# Nanobody mutations against a DUF739 domain-containing protein

The target is a DUF739 domain-containing protein: MNYDYTNLKLLIKTRYSTFEKFADALEIGRSTLSLKLNNNAEWSQAEMSRAMKLLGISETEIDKYFFCH

The starting nanobody, numbered sequentially like the target rather than by an antibody scheme: QVQLVESGGGLVQPGGSLRLSCVDSRSISRGYTWNWYRQAPGKERELVAALLPNGEENYADSVKGRFTISRDNAKNTVYLQMRDLKPEDTAVYYCNLWNPEAVRETPWGQGTQVTVSS

Modelled complex:
Amino acid sequence: MNYDYTNLKLLIKTRYSTFEKFADALEIGRSTLSLKLNNNAEWSQAEMSRAMKLLGISETEIDKYFFCH
Amino acid sequence: QVQLVESGGGLVQPGGSLRLSCVDSRSISRGYTWNWYRQAPGKERELVAALLPNGEENYADSVKGRFTISRDNAKNTVYLQMRDLKPEDTAVYYCNLWNPEAVRETPWGQGTQVTVSS
């Protein structure tokens, strides 16, 4: 199952500057974040919820950031 | 109370240019990221460009090389210079601010309509 994370990646860089800083805030490894963003690992519900809070993503925006094709 | 006012939209032919303005009349934007978003009919609002406090510019791939975000500190104004406009750029354009301490964006204003059509 492949999702287009283009919007999410732009938001991460805009709000955290680097993927490393965002991975640190999310409390996961940098490589783990890379796997998720490249469709090589899934997001758990807990991870997605935490990411939304850290990025200020509302519940109504979840599709464009996490479930975009 | 946050009051960012967008302006500069209009009707333009494909290949044309427009410069949008976003005025922070309350001078609240210190340390915040300036965002430009757009929303086309029937589509979700999307981030188009951002200007970070350190001067870093981020752009959506769809507008890279055509749009430029810039700031005039004396006027508390951020601009979106749009060149080589295409019909798919037709949308209402909004500015807002990202507050990293509150982890929150400022509320949406009325926006400014950009229409690219022959």

All structures and binding outcomes here are computed predictions, not measurements.

1. What happens when the binder's CDR2 takes p.Ala50Pro + p.Asn58His? Predicted affinity falls far below that of the starting design, our reference. Ala50 only grazes target Thr14, while Asn58 hydrogen-bonds to it. The variant has no reliable docked structure; proline may distort the strand, or histidine may fail to replace that bond.

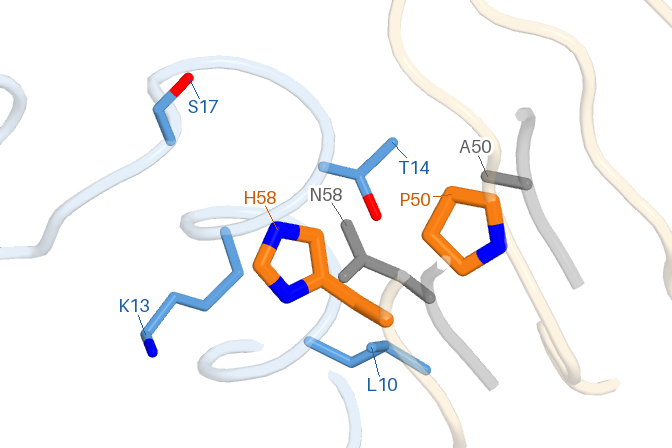
Binder mutations p.Ala50Pro + p.Asn58His near target Leu10, Lys13, Thr14 and Ser17, with old side chains gray, new ones orange and target residues blue. Only one of the repeated predictions is pictured each time, with dashes for its possible hydrogen bonds; a bond that most other predictions lack is treated as absent in the text.

2. How does p.Ala50Ser + p.Leu52Met + p.Val103Ser compare? It is predicted to strengthen binding and becomes the reference. Ser50 rests against target Thr14, and Met52 reaches target Ser17, where leucine lay against Thr14. Binder Glu56 gains a hydrogen bond to Ser17, and binder Asn58 meets target Lys13. Position 103 in CDR3 stays peripheral, so the broader CDR2 contact is the likelier explanation.

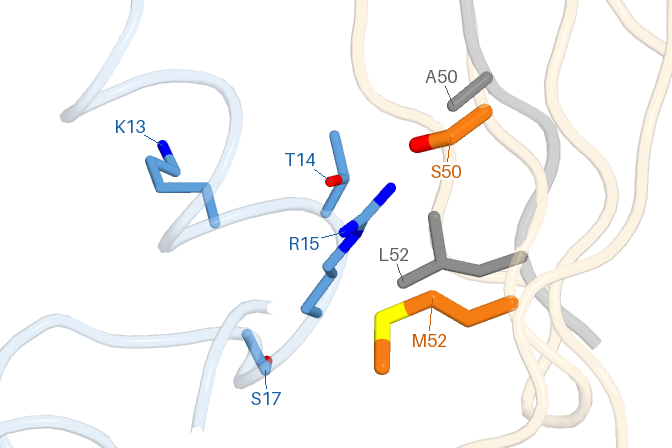
Mutations p.Ala50Ser + p.Leu52Met beside target Lys13, Thr14, Arg15 and Ser17.

3. What is the effect of p.Tyr59Gln + p.Trp98Phe? The pair comes out far behind in the prediction. Trp98 in CDR3 covers target Arg15, Leu55 and Gly56, but the smaller phenylalanine misses Gly56. Binder Met52 also loses target Ser17, and binder Glu105 sits near the like-charged target Glu61. Position 59 skims target Leu10 either way, which casts more suspicion on the smaller ring.

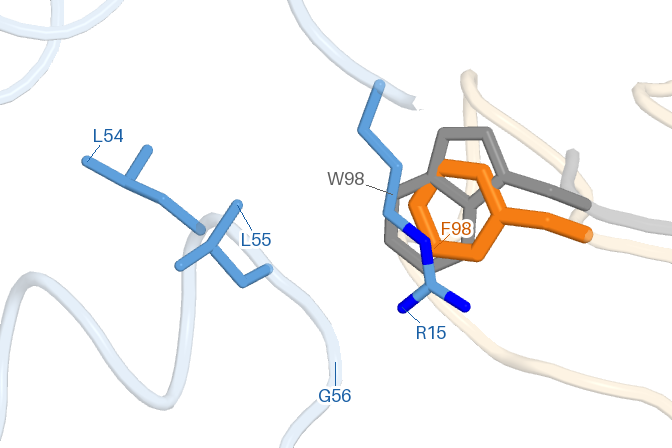
Mutation p.Trp98Phe with target Arg15, Leu54, Leu55 and Gly56.

4. Where does p.Thr33Pro + p.Ser103Trp land? It ranks far worse, with no trustworthy model of the complex. In the reference, Thr33 in CDR1 brushes target Thr14, and Ser103 lies at the edge of target Lys53, Leu54 and Gly56. Proline could bend CDR1, or tryptophan could be too bulky for that edge.

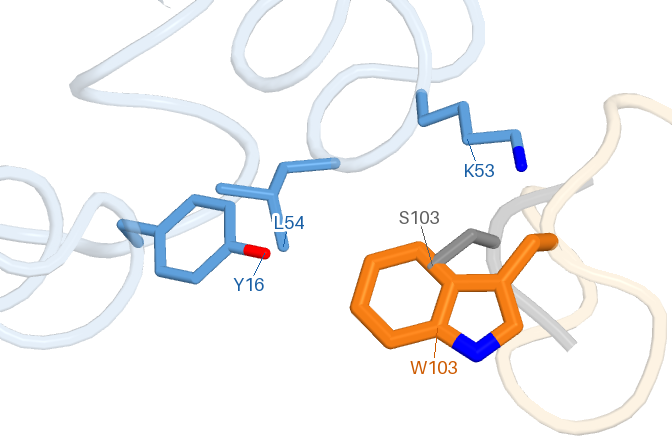
Mutation p.Ser103Trp, overlaid on the earlier design's pose, near target Tyr16, Lys53 and Leu54.

5. What about p.Asn35Asp + p.Ser50Arg + p.Asn58Phe? Predicted affinity drops sharply, and the binder's placement becomes uncertain. Ser50 and Asn58 both lie against target Thr14 in the reference, so two much larger side chains may crowd it. Aspartate at 35 in CDR1, where asparagine just reaches target Arg15, offers a complementary charge, but the combination shows no benefit.

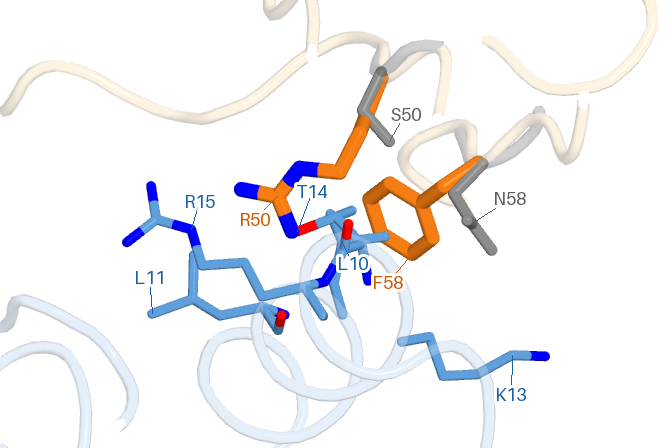
Mutations p.Ser50Arg + p.Asn58Phe, overlaid on the earlier design's pose, with target Leu10, Leu11, Lys13, Thr14 and Arg15.

6. How does the binder respond to p.Asn35Asp + p.Ser50Trp + p.Ser103Asn? These mutations are expected to hurt badly, and no dependable binding mode emerges. Tryptophan puts a double ring where a small serine meets target Thr14. Crowding is plausible, although Asp35 is shared with the previous variant and could contribute to both results.

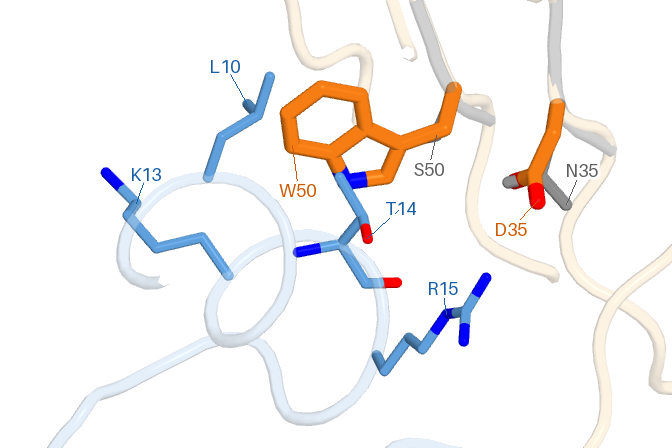
Mutations p.Asn35Asp + p.Ser50Trp, overlaid on the earlier design's pose, near target Leu10, Lys13, Thr14 and Arg15.

7. What comes of p.Thr33Ile + p.Tyr59Phe, each trading away a hydroxyl? The pair is predicted to weaken binding greatly. Ile33 makes fuller contact with target Thr14 than threonine does, and Phe59 keeps tyrosine's faint contact with target Leu10. The contacts do not explain the loss.

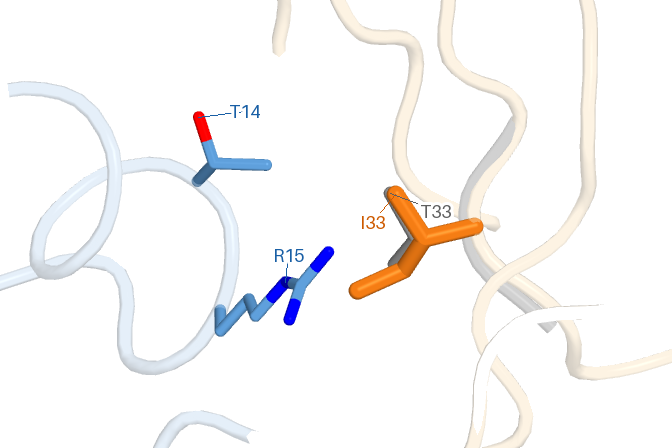
Mutation p.Thr33Ile beside target Thr14 and Arg15.

8. How does p.Ser50Asn + p.Glu56Tyr fare in CDR2? It comes out well behind in the prediction, without a credible docked arrangement. In the reference, binder Glu56 hydrogen-bonds to target Ser17, a bond that a rigid, uncharged tyrosine may not reproduce. Asparagine also needs more room than serine beside target Thr14.

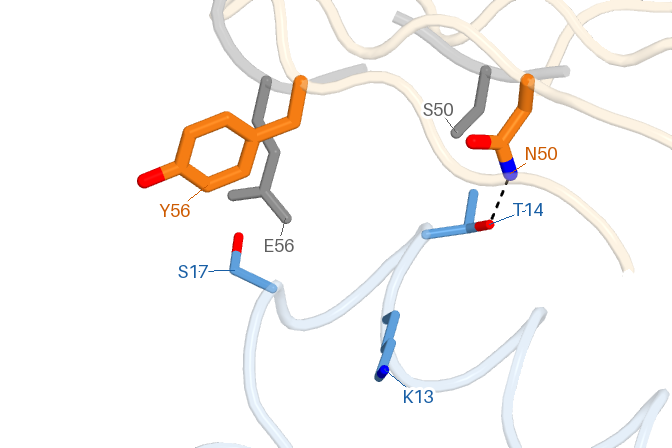
Mutations p.Ser50Asn + p.Glu56Tyr near target Lys13, Thr14 and Ser17.

9. What follows from adding opposite charges with p.Asn35Lys + p.Asn58Asp? Predicted affinity falls steeply, and the complex cannot be modelled with confidence. Asn58 lies against target Lys13 and Thr14, where aspartate might find a partner in the lysine. Lys35, however, puts a positive charge near target Arg15 and may be repelled.

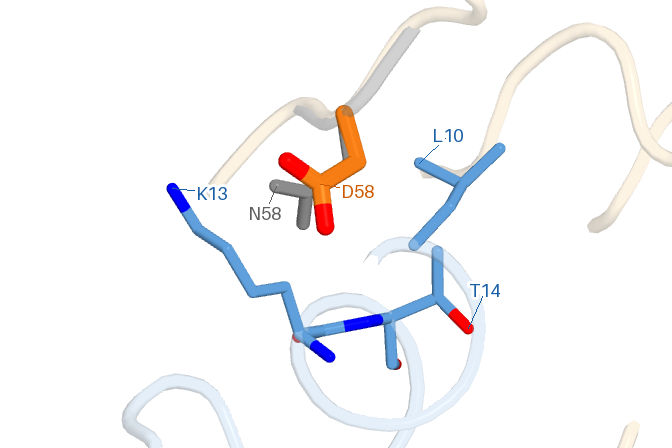
Mutation p.Asn58Asp, overlaid on the earlier design's pose, with target Leu10, Lys13 and Thr14.

10. What does p.Met52Arg + p.Glu57Thr do? Predicted affinity rises, and this variant becomes the reference. Arg52 keeps methionine's contact with target Ser17 and adds hydrogen bonds to the backbone of target Thr14 and Arg15. These residues lie near a helix end, where exposed carbonyls suit arginine's donors. Binder Ser50 gains a hydrogen bond to Thr14, while binder Asn58 loses contact with it. Position 57 has no lasting target contact before or after, so arginine is the likelier contributor.

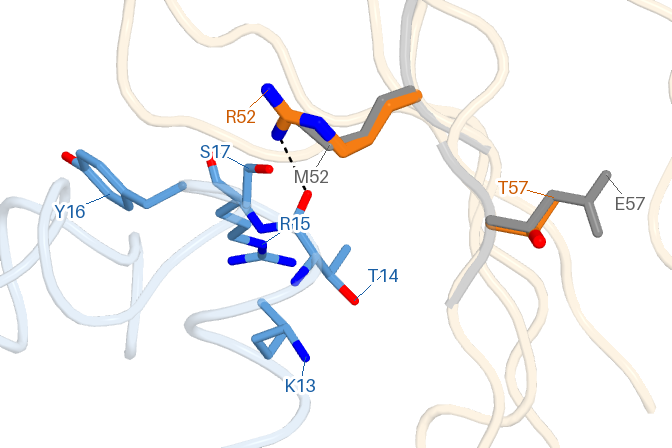
Mutations p.Met52Arg + p.Glu57Thr with target residues Lys13 through Ser17.

11. What is the result of p.Arg52Leu + p.Trp98Tyr + p.Ala102Leu? The trio ranks much worse and leaves the binding mode unresolved. Leucine's side chain cannot make Arg52's hydrogen bonds to the target backbone, and tyrosine offers less surface than Trp98 to target Arg15, Leu55 and Gly56. Ala102 in CDR3 has no regular target contact to lose.

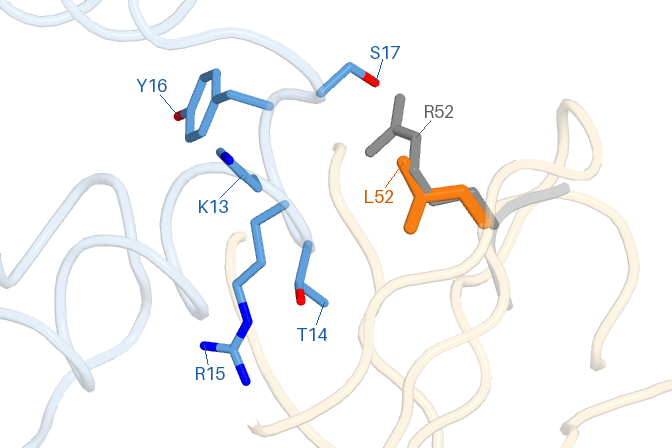
Mutation p.Arg52Leu near target residues Lys13 through Ser17.

12. And if p.Ser50Ala + p.Arg52Leu + p.Thr57Glu restores the starting CDR2? This is predicted to weaken binding substantially. Ala50 and Leu52 both touch target Thr14, but the hydrogen bonds made by serine and arginine are gone. Binder Glu56 loses its bond to target Ser17, and binder Asn58 leaves target Lys13. Nonpolar contact seems a poor substitute for this polar network.

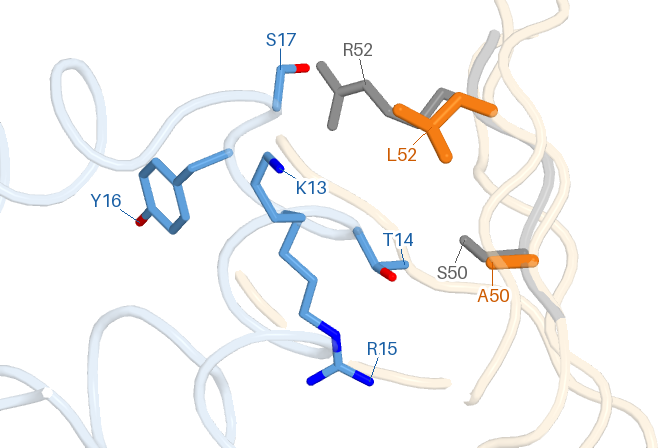
Mutations p.Ser50Ala + p.Arg52Leu beside target residues Lys13 through Ser17.

13. How does p.Thr33Leu + p.Glu105Gln measure up? It is expected to hurt, though less severely than the previous variant. Leu33 expands threonine's light touch into contact with target Thr14 and Arg15. In CDR3, Gln105 still lies against Arg15, but a neutral hydrogen bond replaces glutamate's salt bridge, and binder Arg52 loses contact with target Ser17. The missing charge pair may outweigh the added packing.

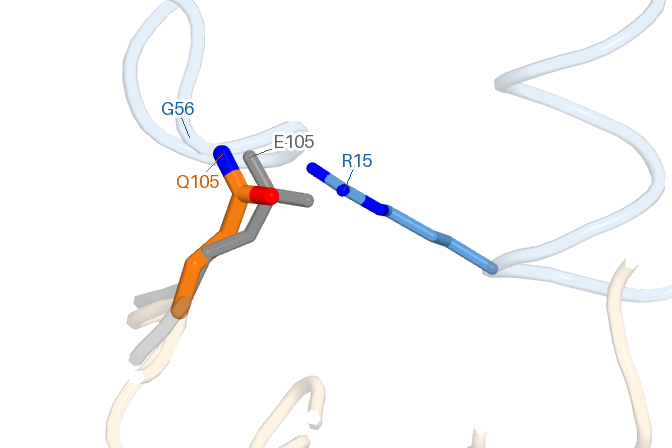
Mutation p.Glu105Gln with target Arg15 and Gly56.

14. What happens with two aromatic rings, p.Thr33Tyr + p.Asn58Trp? The variant comes out far behind in the prediction, with no convincing placement on the target. In the reference, Thr33 skims target Thr14 and Asn58 leans on target Lys13. Either ring might be too large to let the binder settle against this helix.

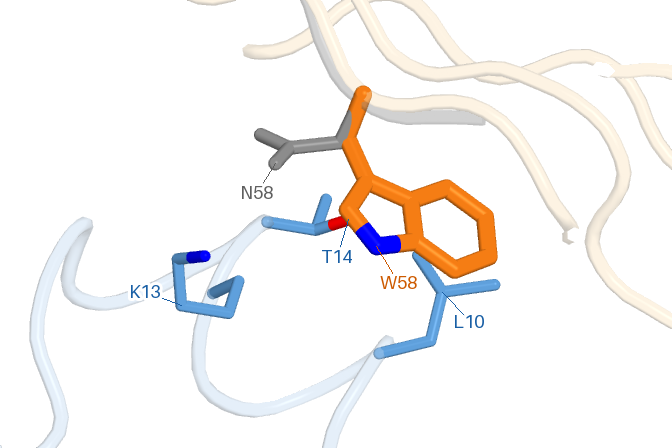
Mutation p.Asn58Trp, overlaid on the earlier design's pose, near target Leu10, Lys13 and Thr14.

15. Where does p.Arg52His + p.Ser103Asp + p.Glu105Asp leave the binder? Predicted affinity is much lower, and the docking is unreliable. Histidine lacks Arg52's reach toward the backbone of target Thr14 and Arg15. Asp105 keeps its charge but may be too short for the salt bridge to Arg15, while Asp103 brings a charge near the nonpolar target Leu54.

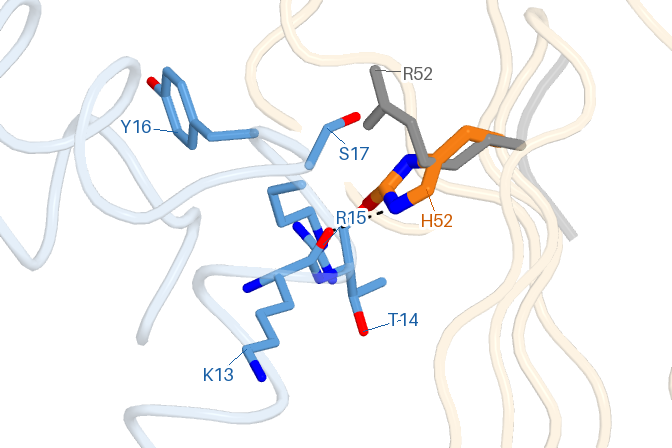
Mutation p.Arg52His with target residues Lys13 through Ser17.

16. What is the effect of p.Asn54Asp + p.Ser103Leu? The pair is predicted to strengthen binding and becomes the reference. Where serine only grazes the target, Leu103 nestles against target Leu54, a natural hydrophobic match. Binder Arg52 also gains contact with target Thr14. Binder position 54 in CDR2 makes no steady contact in either form, so leucine probably matters more, though it is not tested alone.

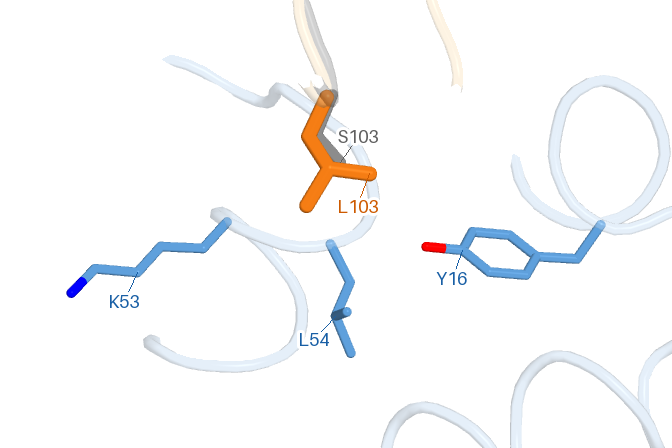
Mutation p.Ser103Leu beside target Tyr16, Lys53 and Leu54.

17. How does p.Ser50His + p.Asn58Asp turn out? It ranks far worse. His50 keeps serine's hydrogen bond to target Thr14, Asp58 forms a salt bridge with target Lys13 and touches Leu10, and binder Leu47 reaches target Leu11. However, binder Arg52 loses its packing against Thr14 and its bond to the target Arg15 backbone, and binder Glu56 loses packing against target Ser17. The new contacts may come at the expense of more valuable ones.

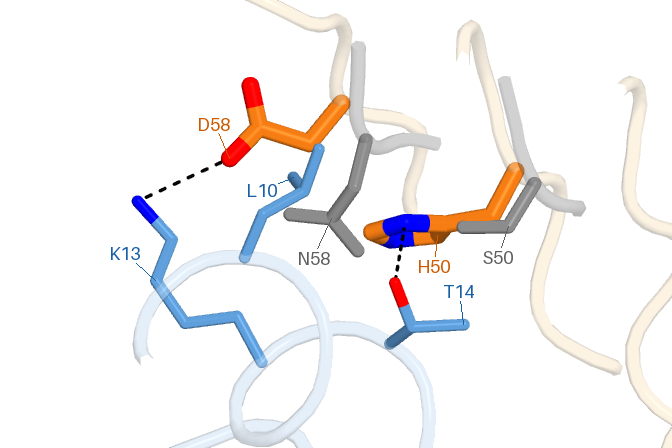
Mutations p.Ser50His + p.Asn58Asp with target Leu10, Lys13 and Thr14.

18. What does p.Glu56Ser + p.Trp98Tyr bring? Predicted affinity falls a long way, and no well-defined complex emerges. Serine may be too short to keep binder Glu56's hydrogen bond to target Ser17. Tyrosine again shrinks the ring that covers target Arg15, Leu55 and Gly56, and either change could be responsible.

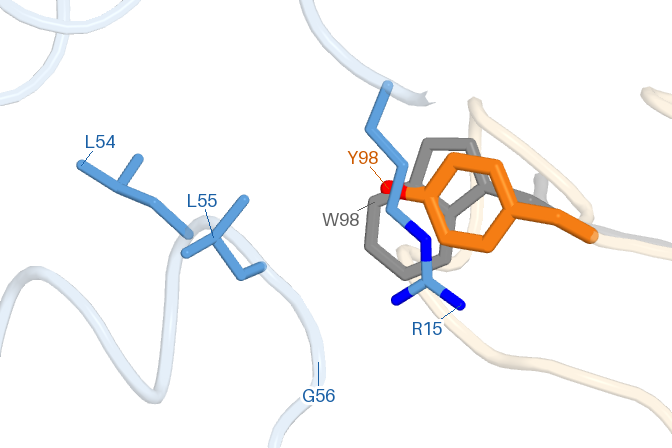
Mutation p.Trp98Tyr near target Arg15, Leu54, Leu55 and Gly56.

The best design overall is variant 16, which carries p.Ala50Ser + p.Leu52Arg + p.Asn54Asp + p.Glu57Thr + p.Val103Leu relative to the start. It ranks far better than the starting nanobody, and its interface is predicted with confidence.

Its sequence is: QVQLVESGGGLVQPGGSLRLSCVDSRSISRGYTWNWYRQAPGKERELVASLRPDGETNYADSVKGRFTISRDNAKNTVYLQMRDLKPEDTAVYYCNLWNPEALRETPWGQGTQVTVSS

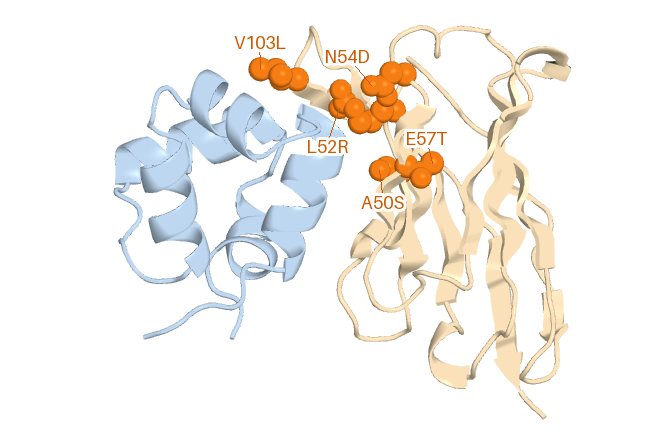
The whole final complex, with the target pale blue, the binder pale orange and side chains that differ from the start as orange spheres.

So what does this target want? Around target Lys13 to Ser17, the predictions favor a polar CDR2: a small serine at 50 bonding to Thr14, a long arginine at 52 reaching the backbone of Thr14 and Arg15, glutamate at 56 bonding to Ser17, and asparagine at 58 against Lys13.

In CDR3, they favor tryptophan at 98 across target Arg15, Leu55 and Gly56, leucine at 103 against target Leu54, and glutamate at 105 for the salt bridge to Arg15. The framework contributes too, though it is never varied: binder Tyr37 hydrogen-bonds to target Arg15, Arg45 makes a backbone hydrogen bond with target Lys64, and Leu47 lies against target Leu10 and Thr14.

The predictions argue against bulky side chains at binder positions 33, 50 and 58, a charge at 35, smaller rings at 98, and giving up Arg52, Glu56 or Glu105. Every variant combines mutations, so these individual preferences remain inferences. A new contact does not ensure a better prediction, and the favored designs add contacts while keeping the hold on target Thr14, Arg15 and Ser17.